The target is a bacterial GIY-YIG domain-containing protein: MPPSEHEPGPPRPWFLYVLRCAGGALYTGVSTDVARRYRQHQAGKGARYTRLHPPSAIALVIEYPDRSTALKAEYAFKQLSAAAKRDFLARHGDAAG

The starting binder is a nanobody, numbered sequentially along its chain: QVQLQESGGGLVQPGSSLRLSCAASGFSFQFSRMHWVRQAPGKGPEWVSIIRLSDKNKNYATSVKGRFSISRDNPSKTLYLQMNSLRPEDSAVYYCARVRLEFLLGNPDYYSVDYRGQGTQVTVSS

Structure prediction before any mutation:
Amino acid sequence: MPPSEHEPGPPRPWFLYVLRCAGGALYTGVSTDVARRYRQHQAGKGARYTRLHPPSAIALVIEYPDRSTALKAEYAFKQLSAAAKRDFLARHGDAAG
Amino acid sequence: QVQLQESGGGLVQPGSSLRLSCAASGFSFQFSRMHWVRQAPGKGPEWVSIIRLSDKNKNYATSVKGRFSISRDNPSKTLYLQMNSLRPEDSAVYYCARVRLEFLLGNPDYYSVDYRGQGTQVTVSS
Repeated sequence: MPPSEHEPGPPRPWFLYVLRCAGGALYTGVSTDVARRYRQHQAGKGARYTRLHPPSAIALVIEYPDRSTALKAEYAFKQLSAAAKRDFLARHGDAAG
Repeated sequence: QVQLQESGGGLVQPGSSLRLSCAASGFSFQFSRMHWVRQAPGKGPEWVSIIRLSDKNKNYATSVKGRFSISRDNPSKTLYLQMNSLRPEDSAVYYCARVRLEFLLGNPDYYSVDYRGQGTQVTVSS
């Protein structure tokens, strides 16, 4: 049955995600399926960077309503200094350590 | 469709314990930050607790710290609130809520509730 005409369907969210990688490095990306994307990174199939610096944890996941907004957030996070990223993850991060 | 359904409330005596549950569906529960909030008659909503993506990243309102414990089970998409040493002032309707972090606008400490359940009543009286 089609969904109700006066109720919107579920949002199609995009996620900003940040990985803690080997050597203390961070990898920032966007995806509609963070669990699948993380597995790709763990298997060495995600990106050149994470093949060289394997991920050990998902440090942060933030939901956005669409791809454009998630990409703006990715850009903004990547522009943060290393200290600012560390402080943000300390206040809002999702990984215990 | 996002759905949140609270359960486990009831009428209990002071000093009792209750465990509230919140069944979630229609969204990526494992990647959502969750709140418990409560509302007593004639009062505004009061934040009770937050849990982020894991059981290790949680916090409590001062009025409940040490007595309440928030937890989550991602495989079953269920949020919990264990309430111990209940007091009459804990009487309220308790809601679970999904929250969103507002990073993009340069205000990373801003959380907004975008969905909540219908609530479960907790009444503590002798």

All structures and binding outcomes here come from prediction, and none has been measured.

The first step, R33L/R52S/R98L/L104H in the binder, gives a predicted loss. In the starting design, R33 and R98 form salt bridges with target D94 and E63, R52 hydrogen-bonds to the backbone of target R91 and H92, and L104 lies against target Y64, K72 and A73. Removing the arginines plausibly costs polar anchoring, but the variant cannot be placed reliably.

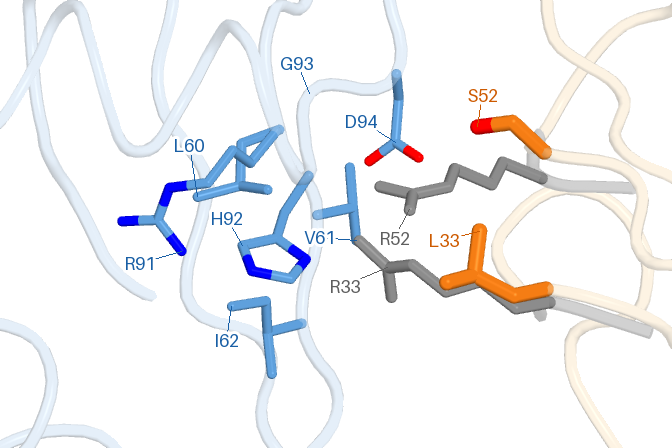
R33L and R52S, overlaid on the earlier pose near target V61, R91, H92 and D94, with old side chains gray, new ones orange and target residues blue. The close-ups each come from a single predicted structure, whose polar contacts are dashed; some don't hold up in repeat predictions, and the text doesn't count them.

N57D/L101I/F103Y/L104I is predicted to bind more weakly. In CDR3, L101 contacts target I62, F88 and H92, while F103 sits among target A73, A76, F77, L80 and F88. This largely nonpolar surface may resist an added hydroxyl or altered branching, although no dependable pose confirms this.

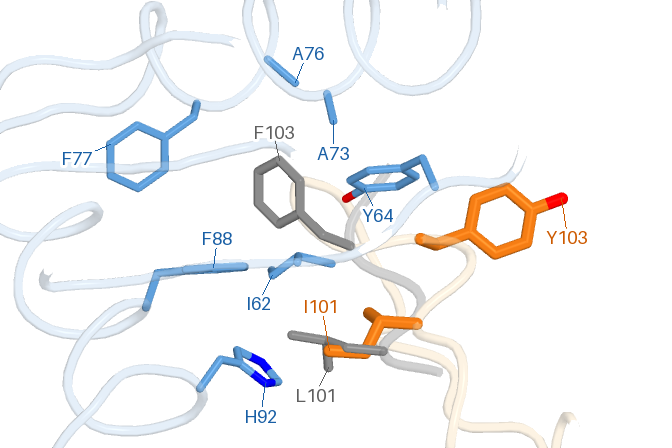
L101I and F103Y with target I62, A73, F77 and F88.

With R33S/N57Y/R98Y/F103V, predicted binding is reduced and the placement is uncertain. Valine is probably too small for the site that F103 fills, but the arginines that pair with target D94 and E63 are removed at the same time.

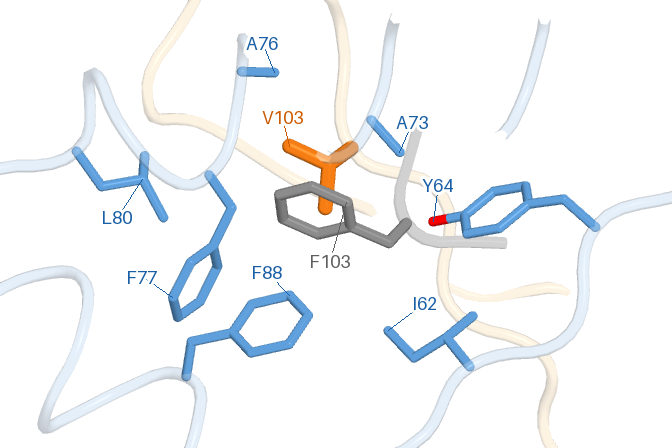
F103V among target A73, A76, F77, L80 and F88.

S28D/R33K/P108Y/Y111F brings a predicted loss. Phenylalanine lacks the hydroxyl of Y111, which hydrogen-bonds to target H92, and tyrosine adds bulk where P108 only grazes target F88 and H92. Without a trustworthy pose, the cause stays open.

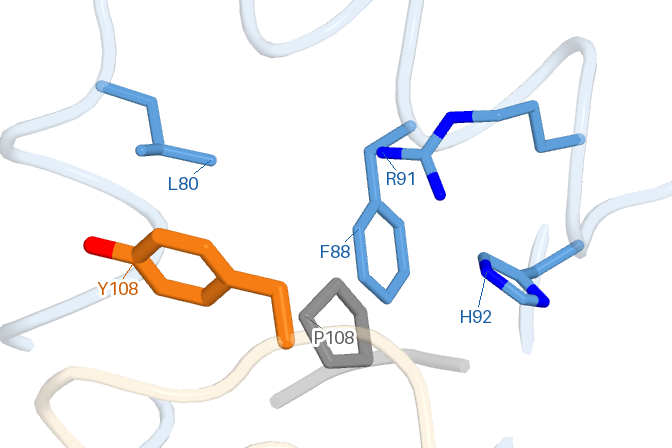
P108Y near target L80, F88, R91 and H92.

P108Q/D109E leaves predicted binding unchanged. The longer acid in CDR3 keeps the salt bridge to target R91 and the hydrogen bond to target H92, suggesting that either carboxylate serves. Binder Q108 makes no lasting contact, and neither mutation is kept.

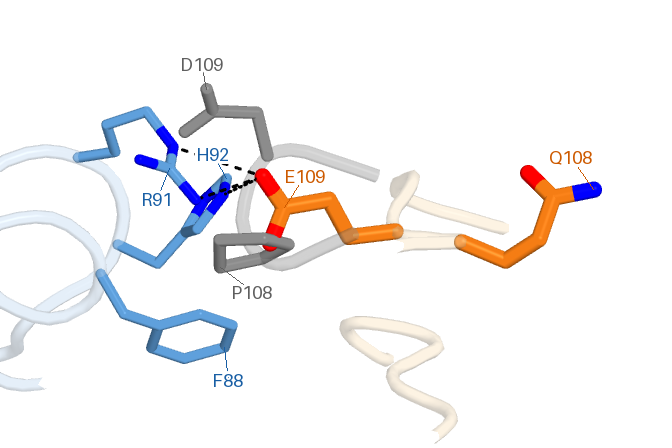
D109E and P108Q beside target F88, R91 and H92, with the old binder overlaid on the new pose.

Predicted binding is reduced by L53F/R98F/R100E/L104D, and no reliable pose emerges. L53 in CDR2 originally rests against target V61 and D94. Enlarging it may crowd that site, while losing binder R98 and making position 100 acidic could turn attraction to target E63 into repulsion.

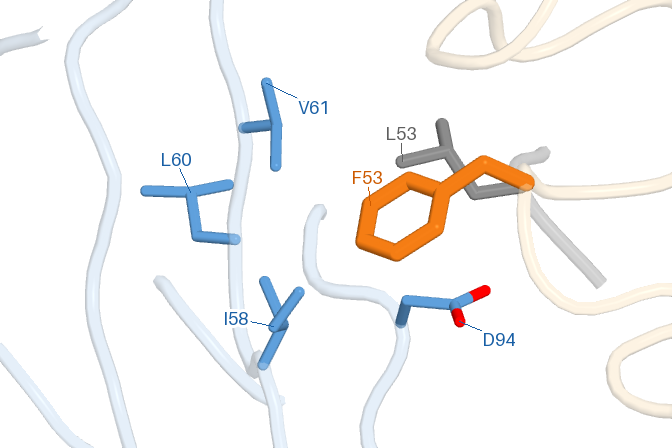
L53F with target I58, L60, V61 and D94.

R52S/L101P is predicted to bind more weakly. Serine is unlikely to reach the target backbone at R91 and H92 as R52 does, and proline could distort CDR3 where L101 meets target I62 and F88. The new placement is too uncertain to distinguish these explanations.

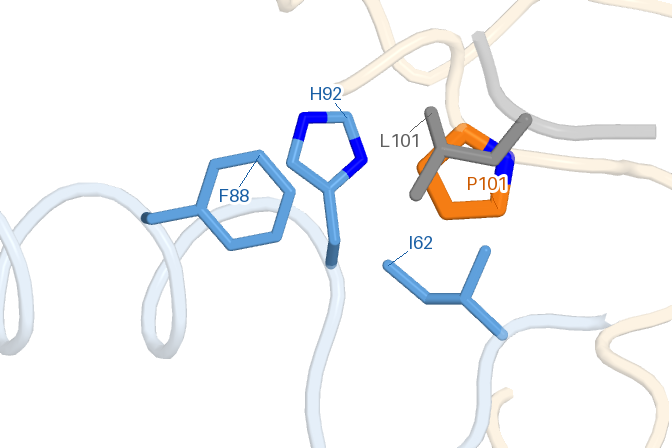
L101P with target I62, F88 and H92.

For S28A/K56G/L104N/Y111S, predicted binding is about the same. Binder N104 and S111 give up the contacts around target Y64 and H92, while A28 settles against target F15 and the F103 backbone gains a hydrogen bond to target Y64. These changes may offset one another, and the starting design remains the current lead.

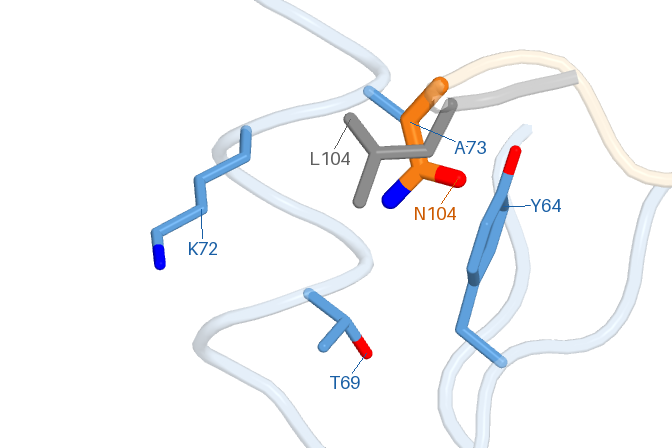
L104N near target Y64, T69, K72 and A73.

F31Y/Y111D yields no predicted change and is not retained. In CDR1, Y31 preserves the contacts of F31 with target V34 and V61 and adds hydrogen bonds to the backbone of target V34 and A35. Any benefit may be cancelled as D111 lets go of target H92 and R98 loses its salt bridge to target E63.

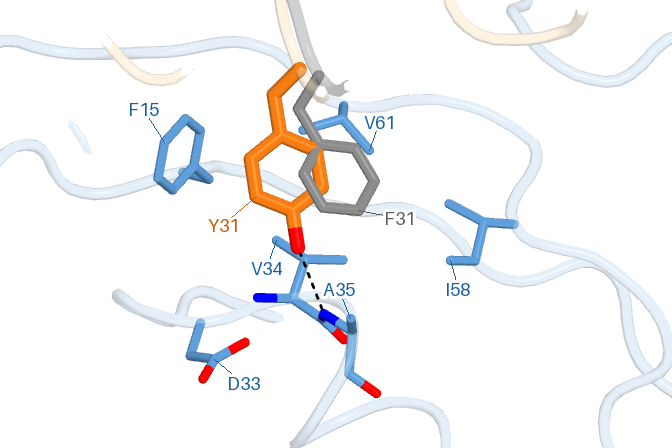
F31Y with target F15, V34, A35 and V61.

L105P/Y111E produces a predicted gain and becomes the current lead. Whereas L105 has no steady partner, P105 lies against target K72 and A76 and may stiffen CDR3. E111 hydrogen-bonds to target H92 as the tyrosine did, and the backbones of binder S54 and F103 gain hydrogen bonds to target D94 and Y64, respectively. Neither mutation can be credited alone.

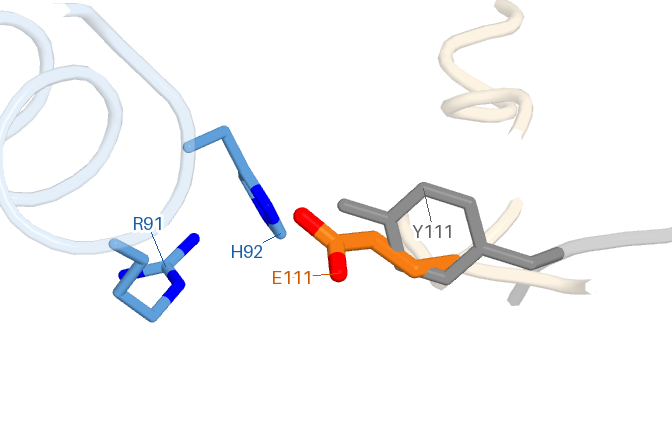
Y111E beside target R91 and H92.

Against this lead, R33N/L104D is a predicted loss. Binder R33, now hydrogen-bonded to the backbone of target H92, gives way to an asparagine that only brushes that residue. D104 loses the leucine's contact with target Y64, and its neighbors F103 and P105 lose target A73 and K72. A carboxylate may be poorly suited to this nonpolar stretch of CDR3.

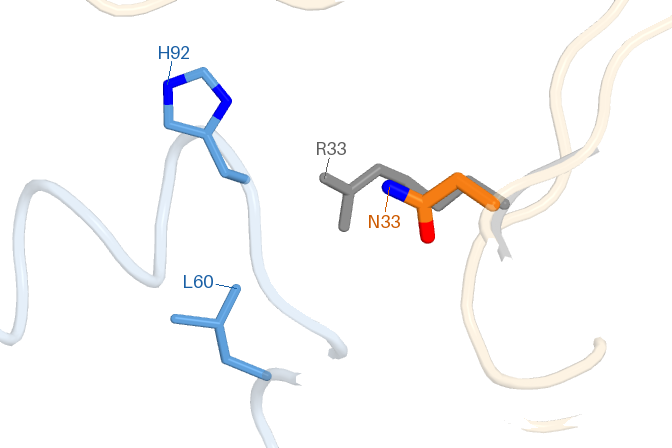
R33N near target L60 and H92.

F31Y/S32Y/R33N/K56R is predicted to bind more tightly, and all four mutations are carried forward. Y31 hydrogen-bonds to the backbone of target V34 and A35, and Y32 reaches target E63 with a hydrogen bond and side-chain packing that serine did not provide. N33 and R56 only skim target H92 and G97. The tyrosines are thus plausible contributors, and R33 is evidently dispensable in this setting.

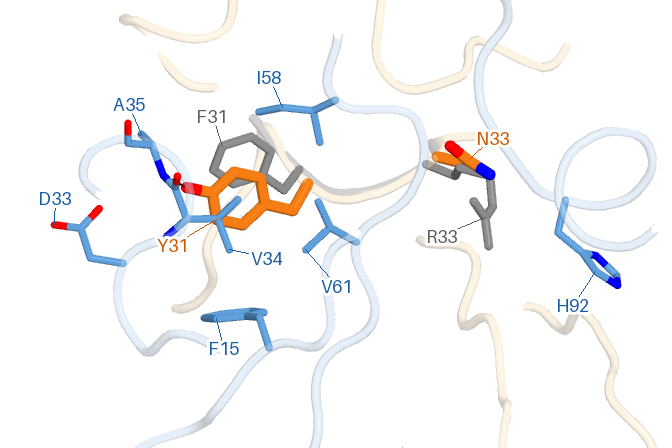
F31Y and R33N with target F15, V34, A35, V61 and H92.

L104D/E111D reduces predicted binding. D104 again forfeits contact with target Y64, and the shorter acid at binder position 111 scarcely reaches target H92. Every variant carrying L104D so far fares worse, which casts suspicion on it without isolating it.

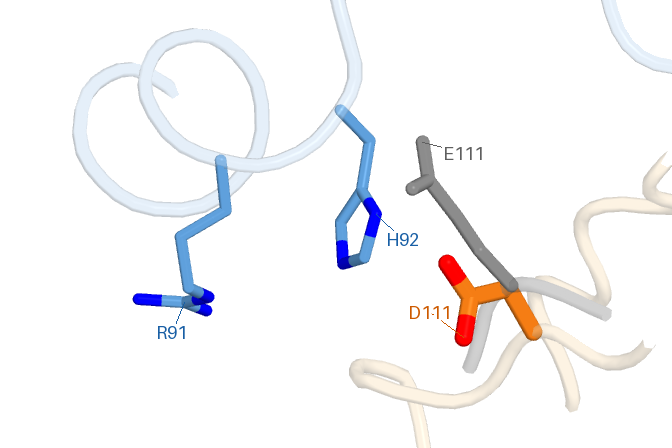
E111D beside target R91 and H92.

Predicted binding is improved by Y31I/N57Y, which becomes the current lead. I31 keeps the nonpolar contacts with target F15, V34 and V61 without the tyrosine's hydrogen bonds, suggesting that hydrophobic fit matters more here. In CDR2, N57 had lain against and hydrogen-bonded to target D94, whereas Y57 bonds to it through the binder backbone. Elsewhere, R98 regains its salt bridge to target E63, and R52 and L53 add contacts with target H92 and I58.

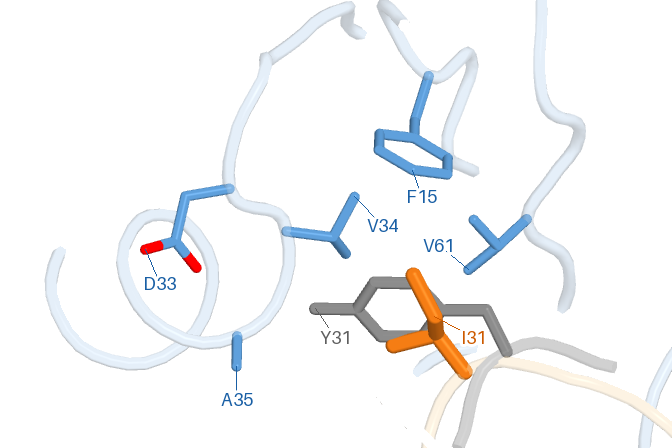
Y31I with target F15, V34, A35 and V61.

Q30Y/I31R causes a large predicted loss. The contact of Q30 with target A35 disappears, as do those of I31 with target F15, V34 and V61, and the binder adopts a different pose. A likely reason is that this nonpolar patch, which accepts phenylalanine, tyrosine and isoleucine, cannot readily bury a charge.

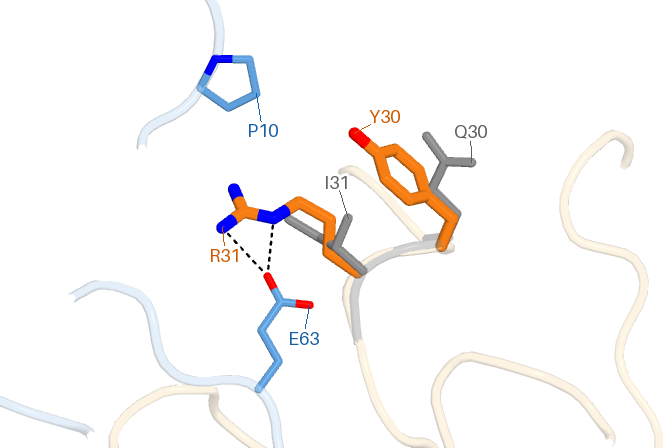
I31R and Q30Y with target P10 and E63, the old binder overlaid on the new pose.

S54Q/R56Y is predicted to bind far more weakly. S54 hydrogen-bonds to target D94 through both backbone and side chain, whereas glutamine hardly meets it. Y56 lies against target D94 instead of A95, and binder R52 loses its contact with D94. The close fit of CDR2 around this aspartate may depend on a small residue at position 54.

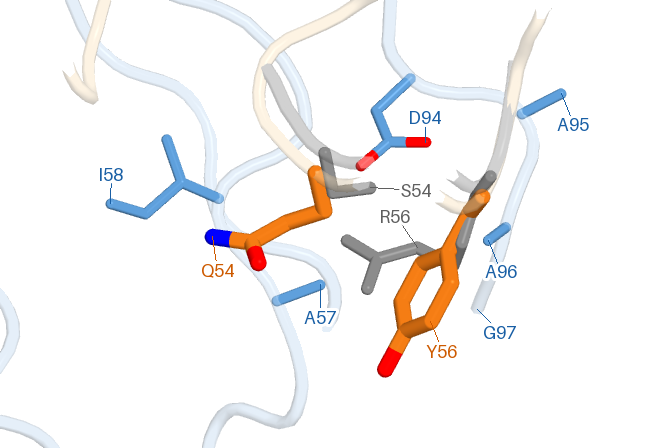
R56Y and S54Q near target I58, D94, A95 and G97.

With Y32S/R56G, predicted binding is sharply reduced. S32 cannot keep the hydrogen bond to target E63, G56 loses target A95, and binder R52 and S54 loosen their hold on target D94. Glycine at position 56 was tolerated in an earlier combination, so either losing Y32 dominates or position 56 matters more in this lead.

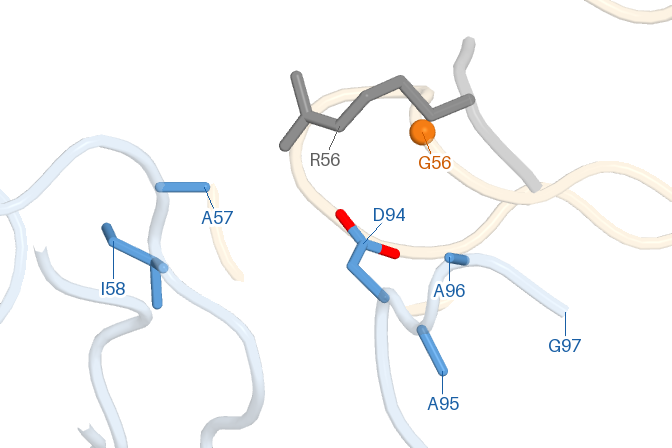
R56G near target D94, A95, A96 and G97.

The best design overall carries F31I/S32Y/R33N/K56R/N57Y/L105P/Y111E. It is predicted to bind far more tightly than the starting nanobody, with moderate confidence in the modelled interface.

Its sequence is: QVQLQESGGGLVQPGSSLRLSCAASGFSFQIYNMHWVRQAPGKGPEWVSIIRLSDRYKNYATSVKGRFSISRDNPSKTLYLQMNSLRPEDSAVYYCARVRLEFLPGNPDYESVDYRGQGTQVTVSS

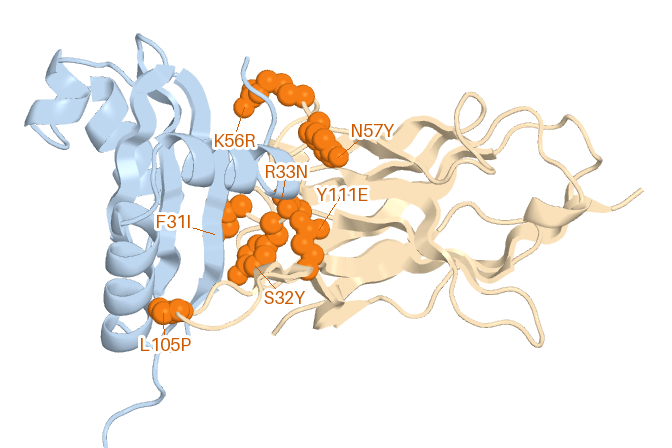
The final complex, with the target pale blue, the binder pale orange and side chains that differ from the start as orange spheres.

The predictions favor a binder that covers two nonpolar patches and satisfies the polar groups around them. Binder L101 and F103 occupy the surface formed by target I62, A73, A76, F77 and F88, flanked by L104 on target Y64 and P105 on target A76. A hydrophobic residue at binder position 31 covers target F15, V34 and V61. Target E63 is met by binder Y32, R98 and R100, and target R91 and H92 by acids at binder positions 109 and 111, with glutamate reaching better at 111. Along target G93 to A95, the favored CDR2 has arginines at 52 and 56, leucine at 53 and a small hydrogen-bonding residue at 54.

Because every step combines mutations, the cautions are inferences. The predictions argue against arginine at binder position 31, aspartate at 104 and extra bulk at 54, and against shrinking Y32, R52 or F103 or replacing R98 or L101.